# Interface replacements in a minibinder designed against CheW

Target, the bacterial chemotaxis protein CheW: MKSVIFTLGDKEYGVDISEVREVIRLRPITRIPDTADFVEGVISLRGKVVPLINLRVRLGMDKTVLPKTGRIIITRVDSHSVGVIVDSVADVVSLDQASVTPPDEMLKDAEYLVGVARIGERLIIMTDIGKLLRGDIGSHIKKVHDRVEIRKKE

Starting design, a 66-residue minibinder: PSDEEYEEFSKKLEELLKTGTKEEVEAILQEYKEEGFDPINLQILKKDFPNNEVLISFLEKYFFRQ

A model of the two together, with the target as the first chain:
């Protein structure tokens, strides 16, 4: 199984490569008013409007200035493309399923958390971005898509 | 390169991975590297073109593997 490794702060996260369509650099973001604080706004990608989720904010991390190394991981939720803003994208790694330690029973409520993988000295927090984006965030993403008809030209 | 140039380049790359000659695919992959585009997108594209030997070989060389 291959996973895309990305960073938020000093931690490494992984997502199954099958859920990733492409990785792009940050570009100008159009803010949409009256959205949840983790909705950064929207971008245009090949003429399509793509909502952006600030994953640091969604996970309750300190909001920082989007770093120059920042990337957008483009994913698909149902029939819609969604971008997830991360601090950097490191690499693609091959993971053995046996190397992933499932989360503790007390952490089960974090539906997006698959487990933790160890590669040498690296601890990688394995995530199911699809579950993260379909839950409560999914309704916010749908709201953004429904409101996109009011867009500013750049 | 601009975001629009990347988008057009990536579209042409995908088309050539489908129907291009070996020489065309080699040339566009070399140009991808020279433009400094992120190699992770080539690894992502590999999932859609798992039998493209030119792409596989290029990725091995790009990471300096033997």
């Amino acid at each position: 199984m291959k996973s895309v490794i990305f960073t938020l702060g000093d931690k490494e996260y992984g997502v199954d490569i099958s859920e990733v369509r492409e990785v792009i650099r940050l570009r100008p973001i159009t803010r949409i008013p009256d959205t949840a604080d983790f909705v950064e706004g929207v971008i245009s990608l090949r003429g399509k409007v793509v909502p952006l989720i600030n994953l640091r904010v969604r996970l309750g991390m300190d909001k920082t200035v989007l770093p120059k190394t920042g990337r957008i991981i483009i994913t698909r939720v149902d029939s819609h493309s969604v971008g997830v803003i991360v601090d950097s994208v490191a690499d693609v790694v091959s993971l053995d399923q046996a190397s992933v330690t499932p989360p503790d029973e007390m952490l089960k409520d974090a539906e997006y958390l698959v487990g933790v993988a160890r590669i040498g000295e690296r601890l990688i927090i394995m995530t199911d971005i699809g579950k993260l984006l379909r839950g409560d965030i999914g309704s916010h993403i749908k709201k953004v898509h429904d409101r996109v008809e009011i867009r500013k030209k750049e | 390169p601009s975001d629009e140039e990347y988008e057009e380049f990536s579209k042409k790359l995908e088309e050539l991975l489908k129907t291009g000659t070996k020489e065309e695919v080699e040339a566009i992959l070399q140009e991808y590297k020279e433009e400094g585009f992120d190699p992770i997108n080539l690894q992502i594209l590999k999932k859609d073109f798992p039998n493209n030997e030119v792409l596989i070989s290029f990725l091995e060389k790009y990471f300096f593997r033997q």

All structures were computed, and every effect on binding was judged from the modelled interface rather than measured.

The site ran along the target strand from Arg21 to Arg25 and had two chemically distinct parts. Binder helix 1 faced a basic patch formed by target Arg25, Arg27 and Arg46. Binder helix 3 lay across a more hydrophobic surface that included target Ile17, Val20, Val23 and Val92.

Each mutant was built on, and compared with, the best design so far, called the template. Replacements are always in the binder, and target residues are identified as such.

## Mutant 1: D3P+Y6E

In helix 1, Asp3 formed salt bridges with target Arg25 and Arg27, while Tyr6 only grazed target Glu22, Val23, Ile24 and Arg46. Predicted affinity was much lower, and the mutant could not be placed reliably. Proline cannot supply the charge pairing of Asp3, and a glutamate at position 6 may have been repelled by target Glu22.

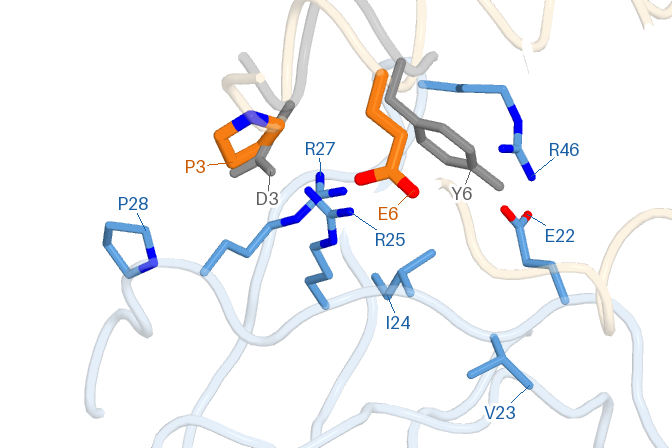
D3P+Y6E near target Glu22, Ile24, Arg25 and Arg27, with old side chains in gray, new ones in orange and target residues in blue. These views use one predicted model apiece and draw its polar contacts as dashes; the text goes by what most predictions agree on, which may be fewer bonds.

## Mutant 2: E7Y+D38E+N41M+I44Y

Glu7 paired with target Arg27 and hydrogen-bonded to the backbone of target Arg46, and the loop residue Asp38 brushed target Arg71. In helix 3, Asn41 hydrogen-bonded to the backbone of target Val23, and Ile44 rested on target Ile17, Val20, Arg21 and Glu22. The predicted effect was strongly negative, leaving the binding mode uncertain. Lost polar anchors at positions 7 and 41, or crowding by Tyr44, could each have contributed.

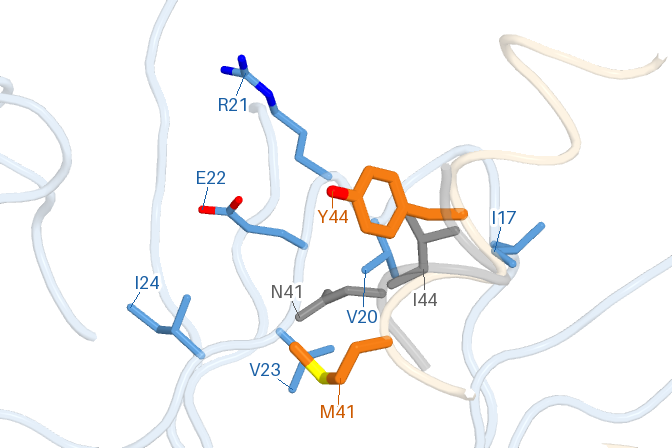
I44Y+N41M, overlaid on the template's pose, beside target Ile17 and Val20 to Ile24.

## Mutant 3: K11T+Q43L

Lys11 had no stable contact with the target, and Gln43 lay against target Val92. The pair was computed to be unfavorable. Thr11 just reached target Arg46 and Leu43 still met target Val92, so the contacts did not explain the decline.

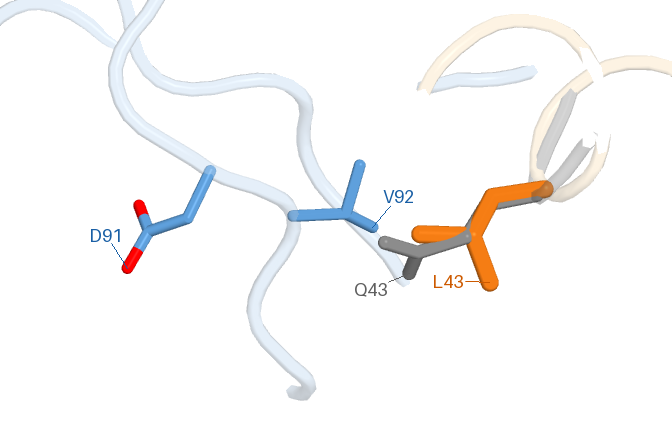
Q43L beside target Asp91 and Val92.

## Mutant 4: S10D+Q43E+I44L+L55F

Ser10 hydrogen-bonded to target Arg46, Gln43 touched target Val92, and Ile44 covered target Ile17 and Val20 to Glu22. Leu55, in helix 4, made no lasting contact. Predicted affinity fell sharply, and no dependable complex emerged. Glu43 may have been poorly suited to a valine neighbor, and leucine may not have reproduced the shape of the β-branched Ile44.

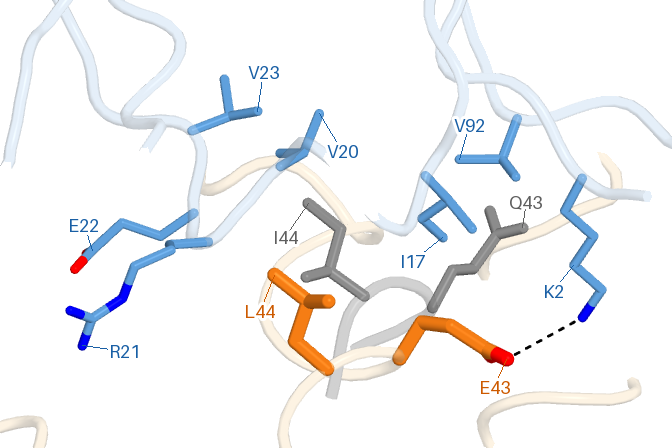
I44L+Q43E near target Ile17, Val20 to Val23 and Val92.

## Mutant 5: S2T+E7M+I40V+Q43A

Ser2 skimmed target Arg25, and Glu7 bridged to target Arg27. Ile40 sat on target Val23 and Val92, with Gln43 also touching the latter. This combination was computed to be highly unfavorable, and its orientation was unresolved. Methionine kept roughly the reach of Glu7 without its charge, a plausible cost among arginines, although the other replacements could not be excluded.

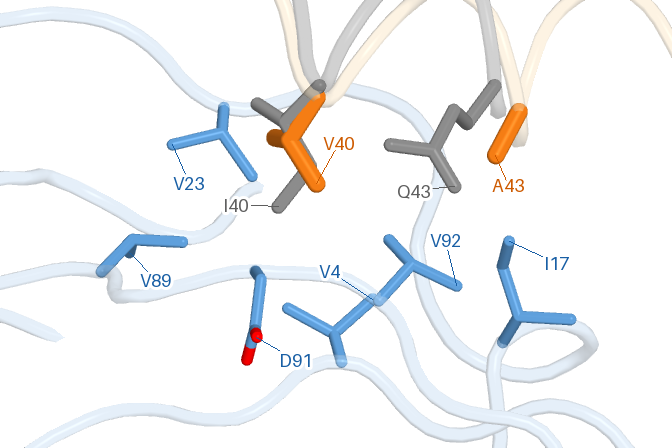
I40V+Q43A near target Val4, Val23, Val89 and Val92.

## Mutant 6: D3I+S10V+I40L+N41Q

Asp3 engaged target Arg25 and Arg27, and Ser10 engaged target Arg46. Ile40 and Asn41 both met target Val23, the latter through a hydrogen bond to its backbone. The predicted effect was large and negative, with no trustworthy placement. Hydrophobic side chains at positions 3 and 10 could not offer polar partners to the arginines, and the longer Gln41 may have overshot the backbone.

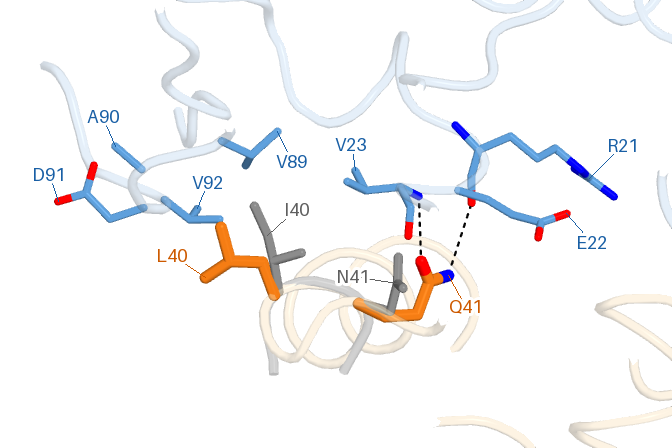
I40L+N41Q near target Arg21 to Val23 and Val89 to Val92.

## Mutant 7: I40V+K47V

Ile40 lay on target Val23 and Val92. Lys47 leaned on target Ile17 and Ser18 and hydrogen-bonded to the backbone of target Val20. Predicted affinity was higher, and this mutant became the template.

Val40 now met target Val89, Asp91 and Val92, while Val47 kept only the contact with target Ile17. Binder Asp48 gained a salt bridge with target Arg76. The smaller side chains may have let helix 3 settle more closely on the hydrophobic surface. Neither could be credited alone, and I40V had also appeared in the unfavorable mutant 5.

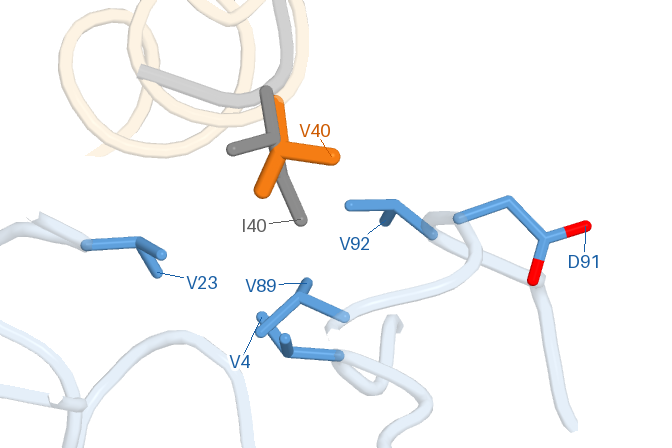
I40V among target Val4, Val23, Val89, Asp91 and Val92.

## Mutant 8: S2D+D3E+N41Y+Q43F

Ser2 was marginal to target Arg25, whereas Asp3 paired with both it and target Arg27. Asn41 bonded to the target Val23 backbone, and Gln43 adjoined target Val92. Predicted affinity dropped steeply, and the docking became unreliable. Because the N-terminus stayed acidic, the aromatic rings were the likelier cause: they added bulk to helix 3 and displaced the Asn41 amide.

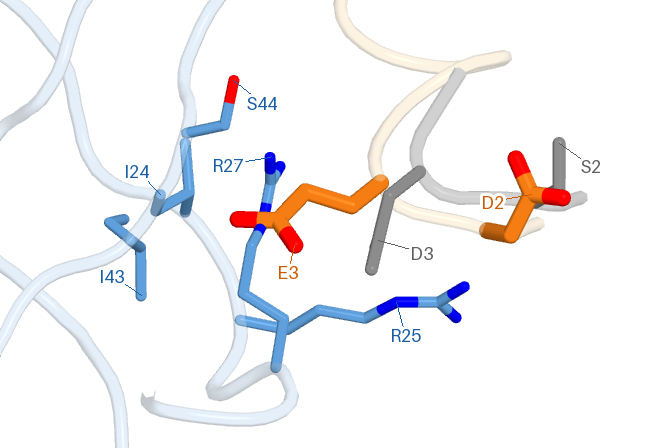
D3E+S2D, overlaid on the template's pose, near target Ile24, Arg25 and Arg27.

## Mutant 9: E7W+N41V+V47W+D48W

Glu7 and Asp48 formed salt bridges with target Arg27 and Arg76, respectively. Asn41 held the target Val23 backbone, and Val47 touched target Ile17. The set was computed to be strongly unfavorable and gave no credible complex. The new side chains could not replace those polar interactions, and the tryptophans may also have been too large to fit.

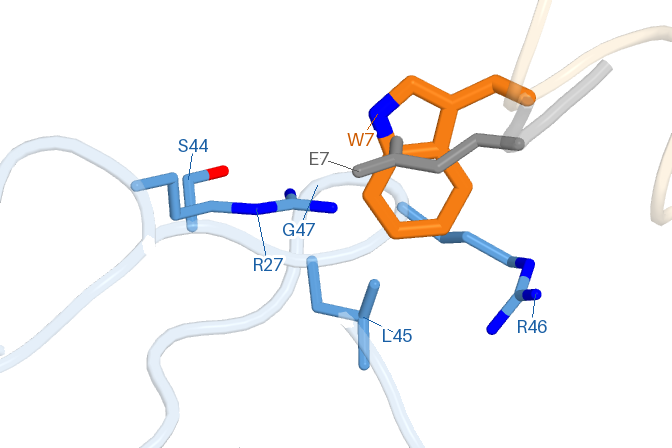
E7W, overlaid on the template's pose, near target Arg27 and Ser44 to Gly47.

## Mutant 10: E14M+V40A

In the template, Glu14 formed a salt bridge with target Arg21, and Val40 rested on target Val89, Asp91 and Val92. The predicted effect was markedly negative, and the binder's position was uncertain. Methionine removed a charge partner, while alanine was probably too small to cover the target valines. Either loss could have been responsible.

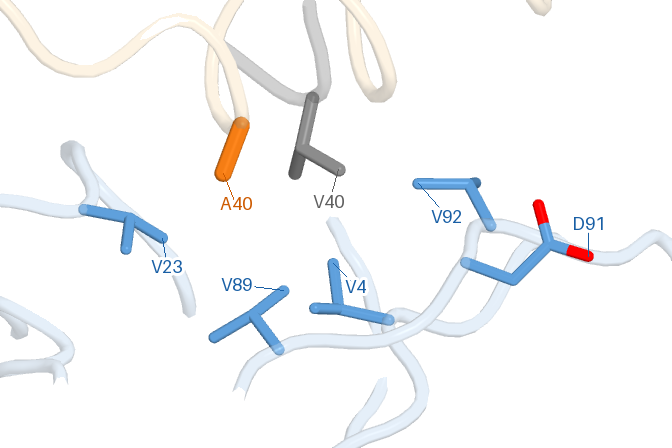
V40A among target Val4, Val23, Val89, Asp91 and Val92.

## Mutant 11: Y6H+E7V+D38N+I44E

Tyr6 by now hydrogen-bonded to target Glu22 and lay on target Ile24. Glu7 paired with target Arg27, Asp38 grazed target Val23 and Arg71, and Ile44 covered target Ile17 and Val20 to Glu22. Predicted affinity was far lower, without a well-defined binding mode. The charges appeared mismatched, since acids were withdrawn from beside arginines while another was placed near hydrophobic residues and target Glu22.

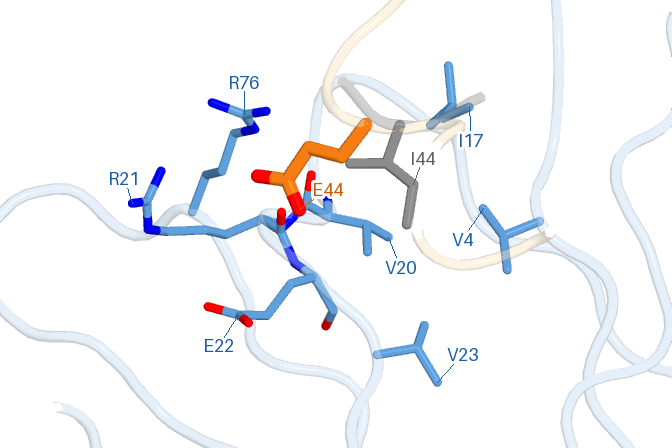
I44E, overlaid on the template's pose, near target Ile17, Val20 to Val23 and Arg76.

## Mutant 12: Y6W+Q43N

Tyr6 contacted target Glu22 and Ile24, and Gln43 contacted target Val92. The predicted effect was negative. Trp6 retained a hydrogen bond to target Glu22 but no longer lay against target Ile24, while Asn43 still reached target Val92. The larger ring may have fitted the strand less well, although shortening residue 43 could also have mattered.

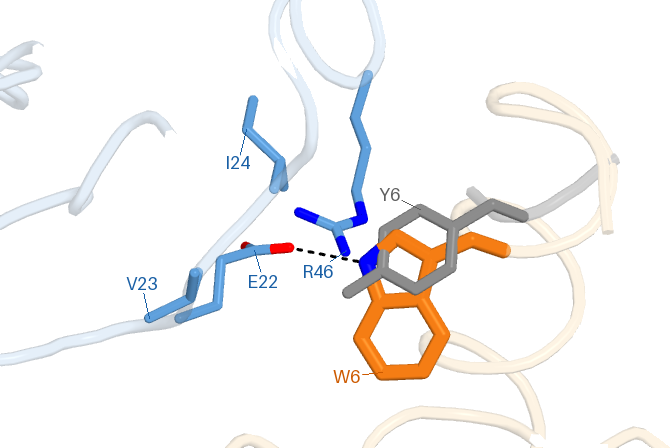
Y6W beside target Glu22, Val23, Ile24 and Arg46.

## Mutant 13: Y6E+E7D+D38E+D48R

Tyr6 engaged target Glu22 and Ile24, and Glu7 engaged target Arg27, Leu45 and Arg46. Asp38 lay at the fringe of target Val23 and Arg71, and Asp48 paired with target Arg76. Predicted affinity was lower.

Glu6 made no stable contact, and Asp7 kept target Arg27 and Arg46 but lost target Leu45. Glu38 touched target Val23 and formed a salt bridge with target Arg71, while Arg48 approached the like-charged target Arg21. Elsewhere, Val40 exchanged target Asp91 for Val4 and Val23, Asp3 lost its bridge to target Arg25, and Ser10 lost its bond to target Arg46. A looser grip by helix 1 may have outweighed the gains.

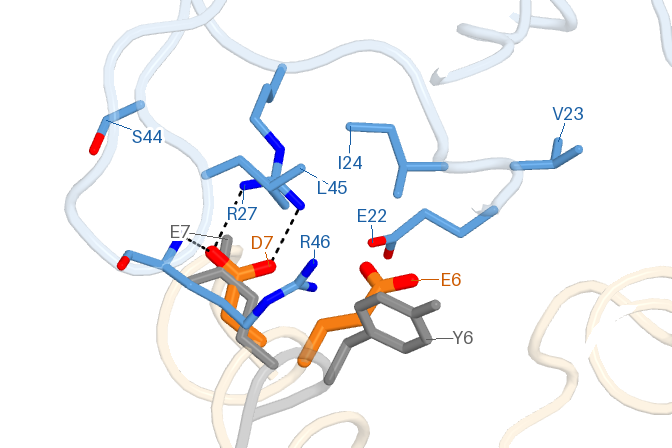
E7D+Y6E near target Glu22, Ile24, Arg27, Leu45 and Arg46.

## Mutant 14: S10Q+E14K+V40S+I44L

Ser10 bonded to target Arg46, and Glu14 paired with target Arg21. Val40 and Ile44 supplied hydrophobic contacts, including those to target Val89 and Ile17, respectively. These replacements were computed to be very unfavorable, and the arrangement of the complex was doubtful. Lys14 would be expected to repel target Arg21, and Ser40 offered a hydroxyl to a largely nonpolar surface.

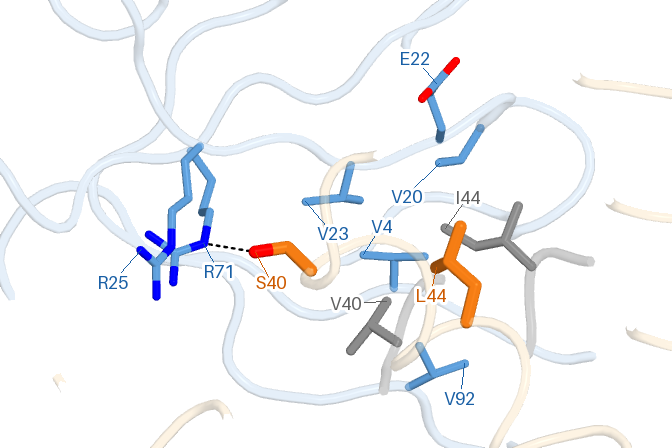
I44L+V40S near target Val4, Val20, Glu22, Val23 and Val92.

## Mutant 15: D3V+S10L+Q43Y+D48E

Asp3 paired with target Arg25 and Arg27, Ser10 bonded to target Arg46, Gln43 touched target Val92, and Asp48 bridged to target Arg76. A large negative effect was predicted, with no secure placement. As in mutant 6, hydrophobic residues at positions 3 and 10 probably suited the basic patch poorly, and Tyr43 may have added crowding.

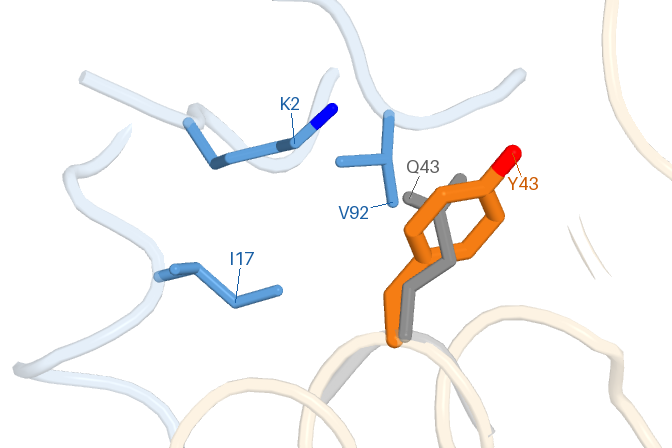
Q43Y near target Lys2, Ile17 and Val92.

## Mutant 16: V40N+Q43S

Val40 and Gln43 both rested on target Val92, and Val40 also met target Val89 and Asp91. Predicted affinity was greatly reduced, and the binder could not be located with confidence. An amide at position 40 and a short hydroxyl side chain at position 43 likely left the target valines without adequate nonpolar cover.

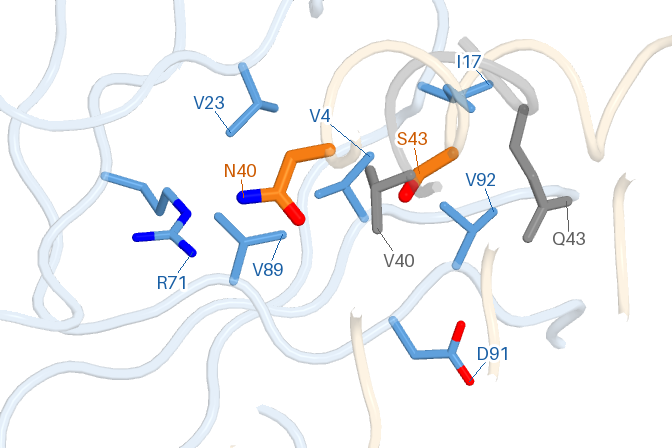
V40N+Q43S near target Val4, Val23, Val89 and Val92.

## Mutant 17: K11T+D38E+D48R+F64Y

Neither Lys11 nor Phe64, in helix 4, contacted the target consistently. Asp38 grazed target Val23 and Arg71, and Asp48 paired with target Arg76. The predicted effect was positive, and this mutant was carried forward as the template.

Thr11 hydrogen-bonded to target Arg46, and Glu38 formed salt bridges with target Arg25 and Arg71. Arg48 lay against target Arg21 despite their like charges, and Tyr64 had no steady partner. Val40 again traded target Asp91 for Val4 and Val23, and Asp3 gave up its bridge to target Arg25.

The extra methylene of Glu38 plausibly brought its charge within reach of both arginines. However, K11T, D38E and D48R had all appeared in unfavorable mutants, so any benefit seemed to depend on context. Unlike mutant 13, this one retained Tyr6 and Glu7.

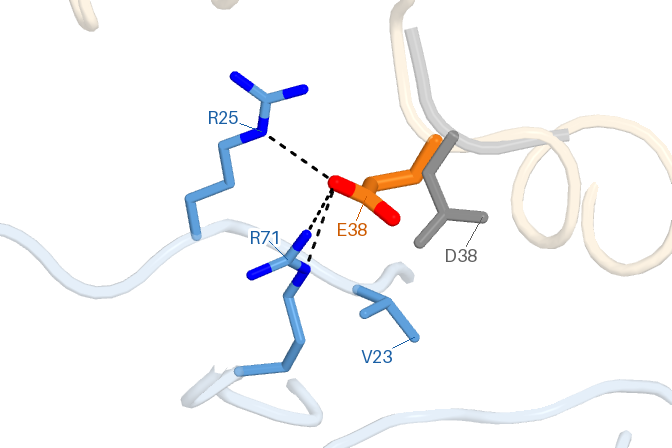
D38E beside target Val23, Arg25 and Arg71.

## Mutant 18: E7H+E38D

Glu7 engaged target Arg27, Leu45 and Arg46, and Glu38 bridged target Arg25 and Arg71. The pair was computed to be highly unfavorable, with no reliable binding mode. Earlier templates had accommodated Asp38, which pointed to the loss of negative charge at position 7, perhaps compounded by the shorter loop side chain.

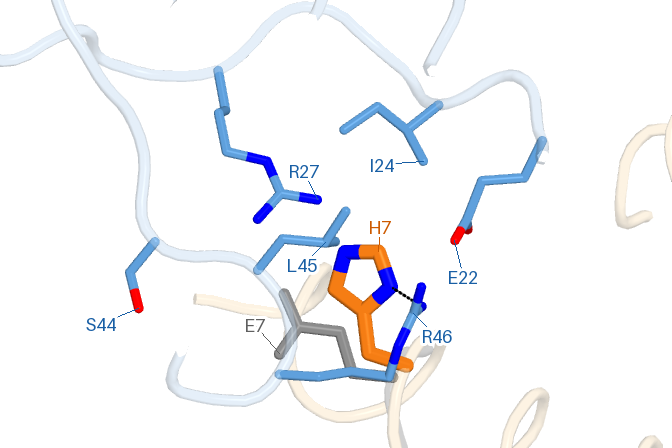
E7H near target Arg27, Ser44, Leu45 and Arg46.

## Mutant 19: E7D+R65N

Glu7 paired with target Arg27, lay on target Leu45 and Arg46, and bonded to the latter's backbone. Arg65, in helix 4, had no stable contact. Predicted affinity was essentially unchanged, and the template was retained.

Asp7 reproduced the Glu7 contacts, and Asn65 likewise found no partner. Thr11 lost its bond to target Arg46, and binder Glu14 moved near the like-charged target Glu22. Charge thus appeared to matter more than length at position 7, which made Y6E the likelier liability in mutant 13.

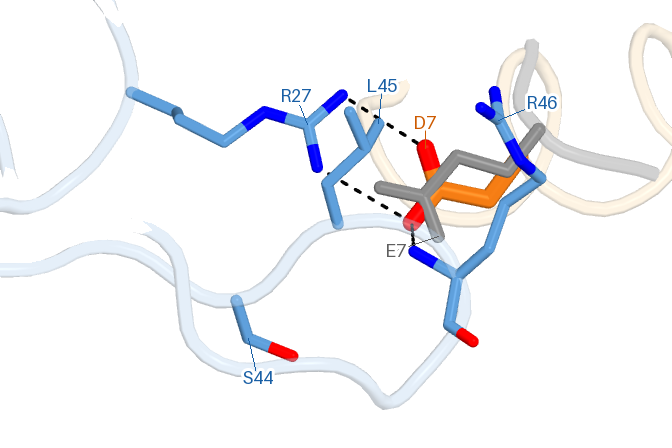
E7D near target Arg27, Ser44, Leu45 and Arg46.

## Final design

The best design was mutant 17, which differed from the start by K11T+D38E+I40V+K47V+D48R+F64Y. Its interface was modelled with confidence, and its predicted affinity was much higher than that of the starting design.

Final sequence: PSDEEYEEFSTKLEELLKTGTKEEVEAILQEYKEEGFEPVNLQILKVRFPNNEVLISFLEKYFYRQ

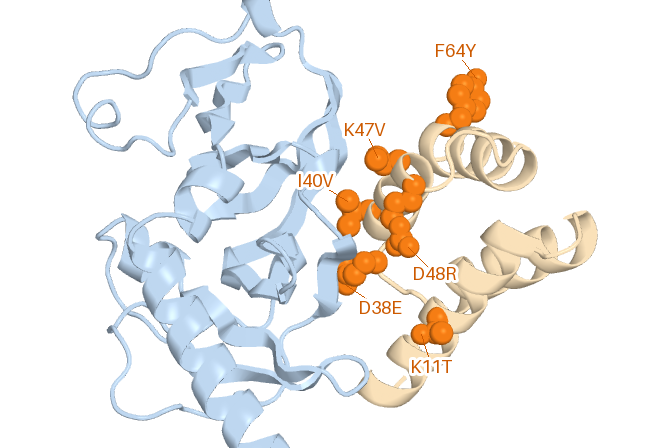
The final complex, with the target in pale blue, the binder in pale orange and side chains that differ from the start as orange spheres.

## What the predictions favor against CheW

Every mutant combined several replacements, so these preferences are inferences.

At the basic patch, the predictions favored acidic and small polar binder residues. The clearest case was position 7, facing target Arg27: Glu or Asp was accommodated, whereas every mutant with another residue there was strongly unfavorable. Asp3 also paired with target Arg27, Ser10 and Thr11 offered hydroxyls to target Arg46, and Glu38 spanned target Arg25 and Arg71.

Along the central strand, the predictions favored keeping Tyr6 against target Glu22 and Ile24, and Asn41 bonded to the target Val23 backbone. On the hydrophobic surface, they favored β-branched aliphatic residues: Val40 on target Val4, Val23 and Val89, Ile44 on target Ile17 and Val20, and Val47 on target Ile17. No mutant that replaced Gln43, beside target Val92, matched its template. Evidence for Arg48 and Tyr64 was weak, as neither had a clear chemical advantage.

The predictions argued against hydrophobic residues at positions 3, 7 and 10, loss of the acid at position 14, very small or polar residues at position 40, charge at position 44, and bulky aromatic rings along the binding face of helix 3.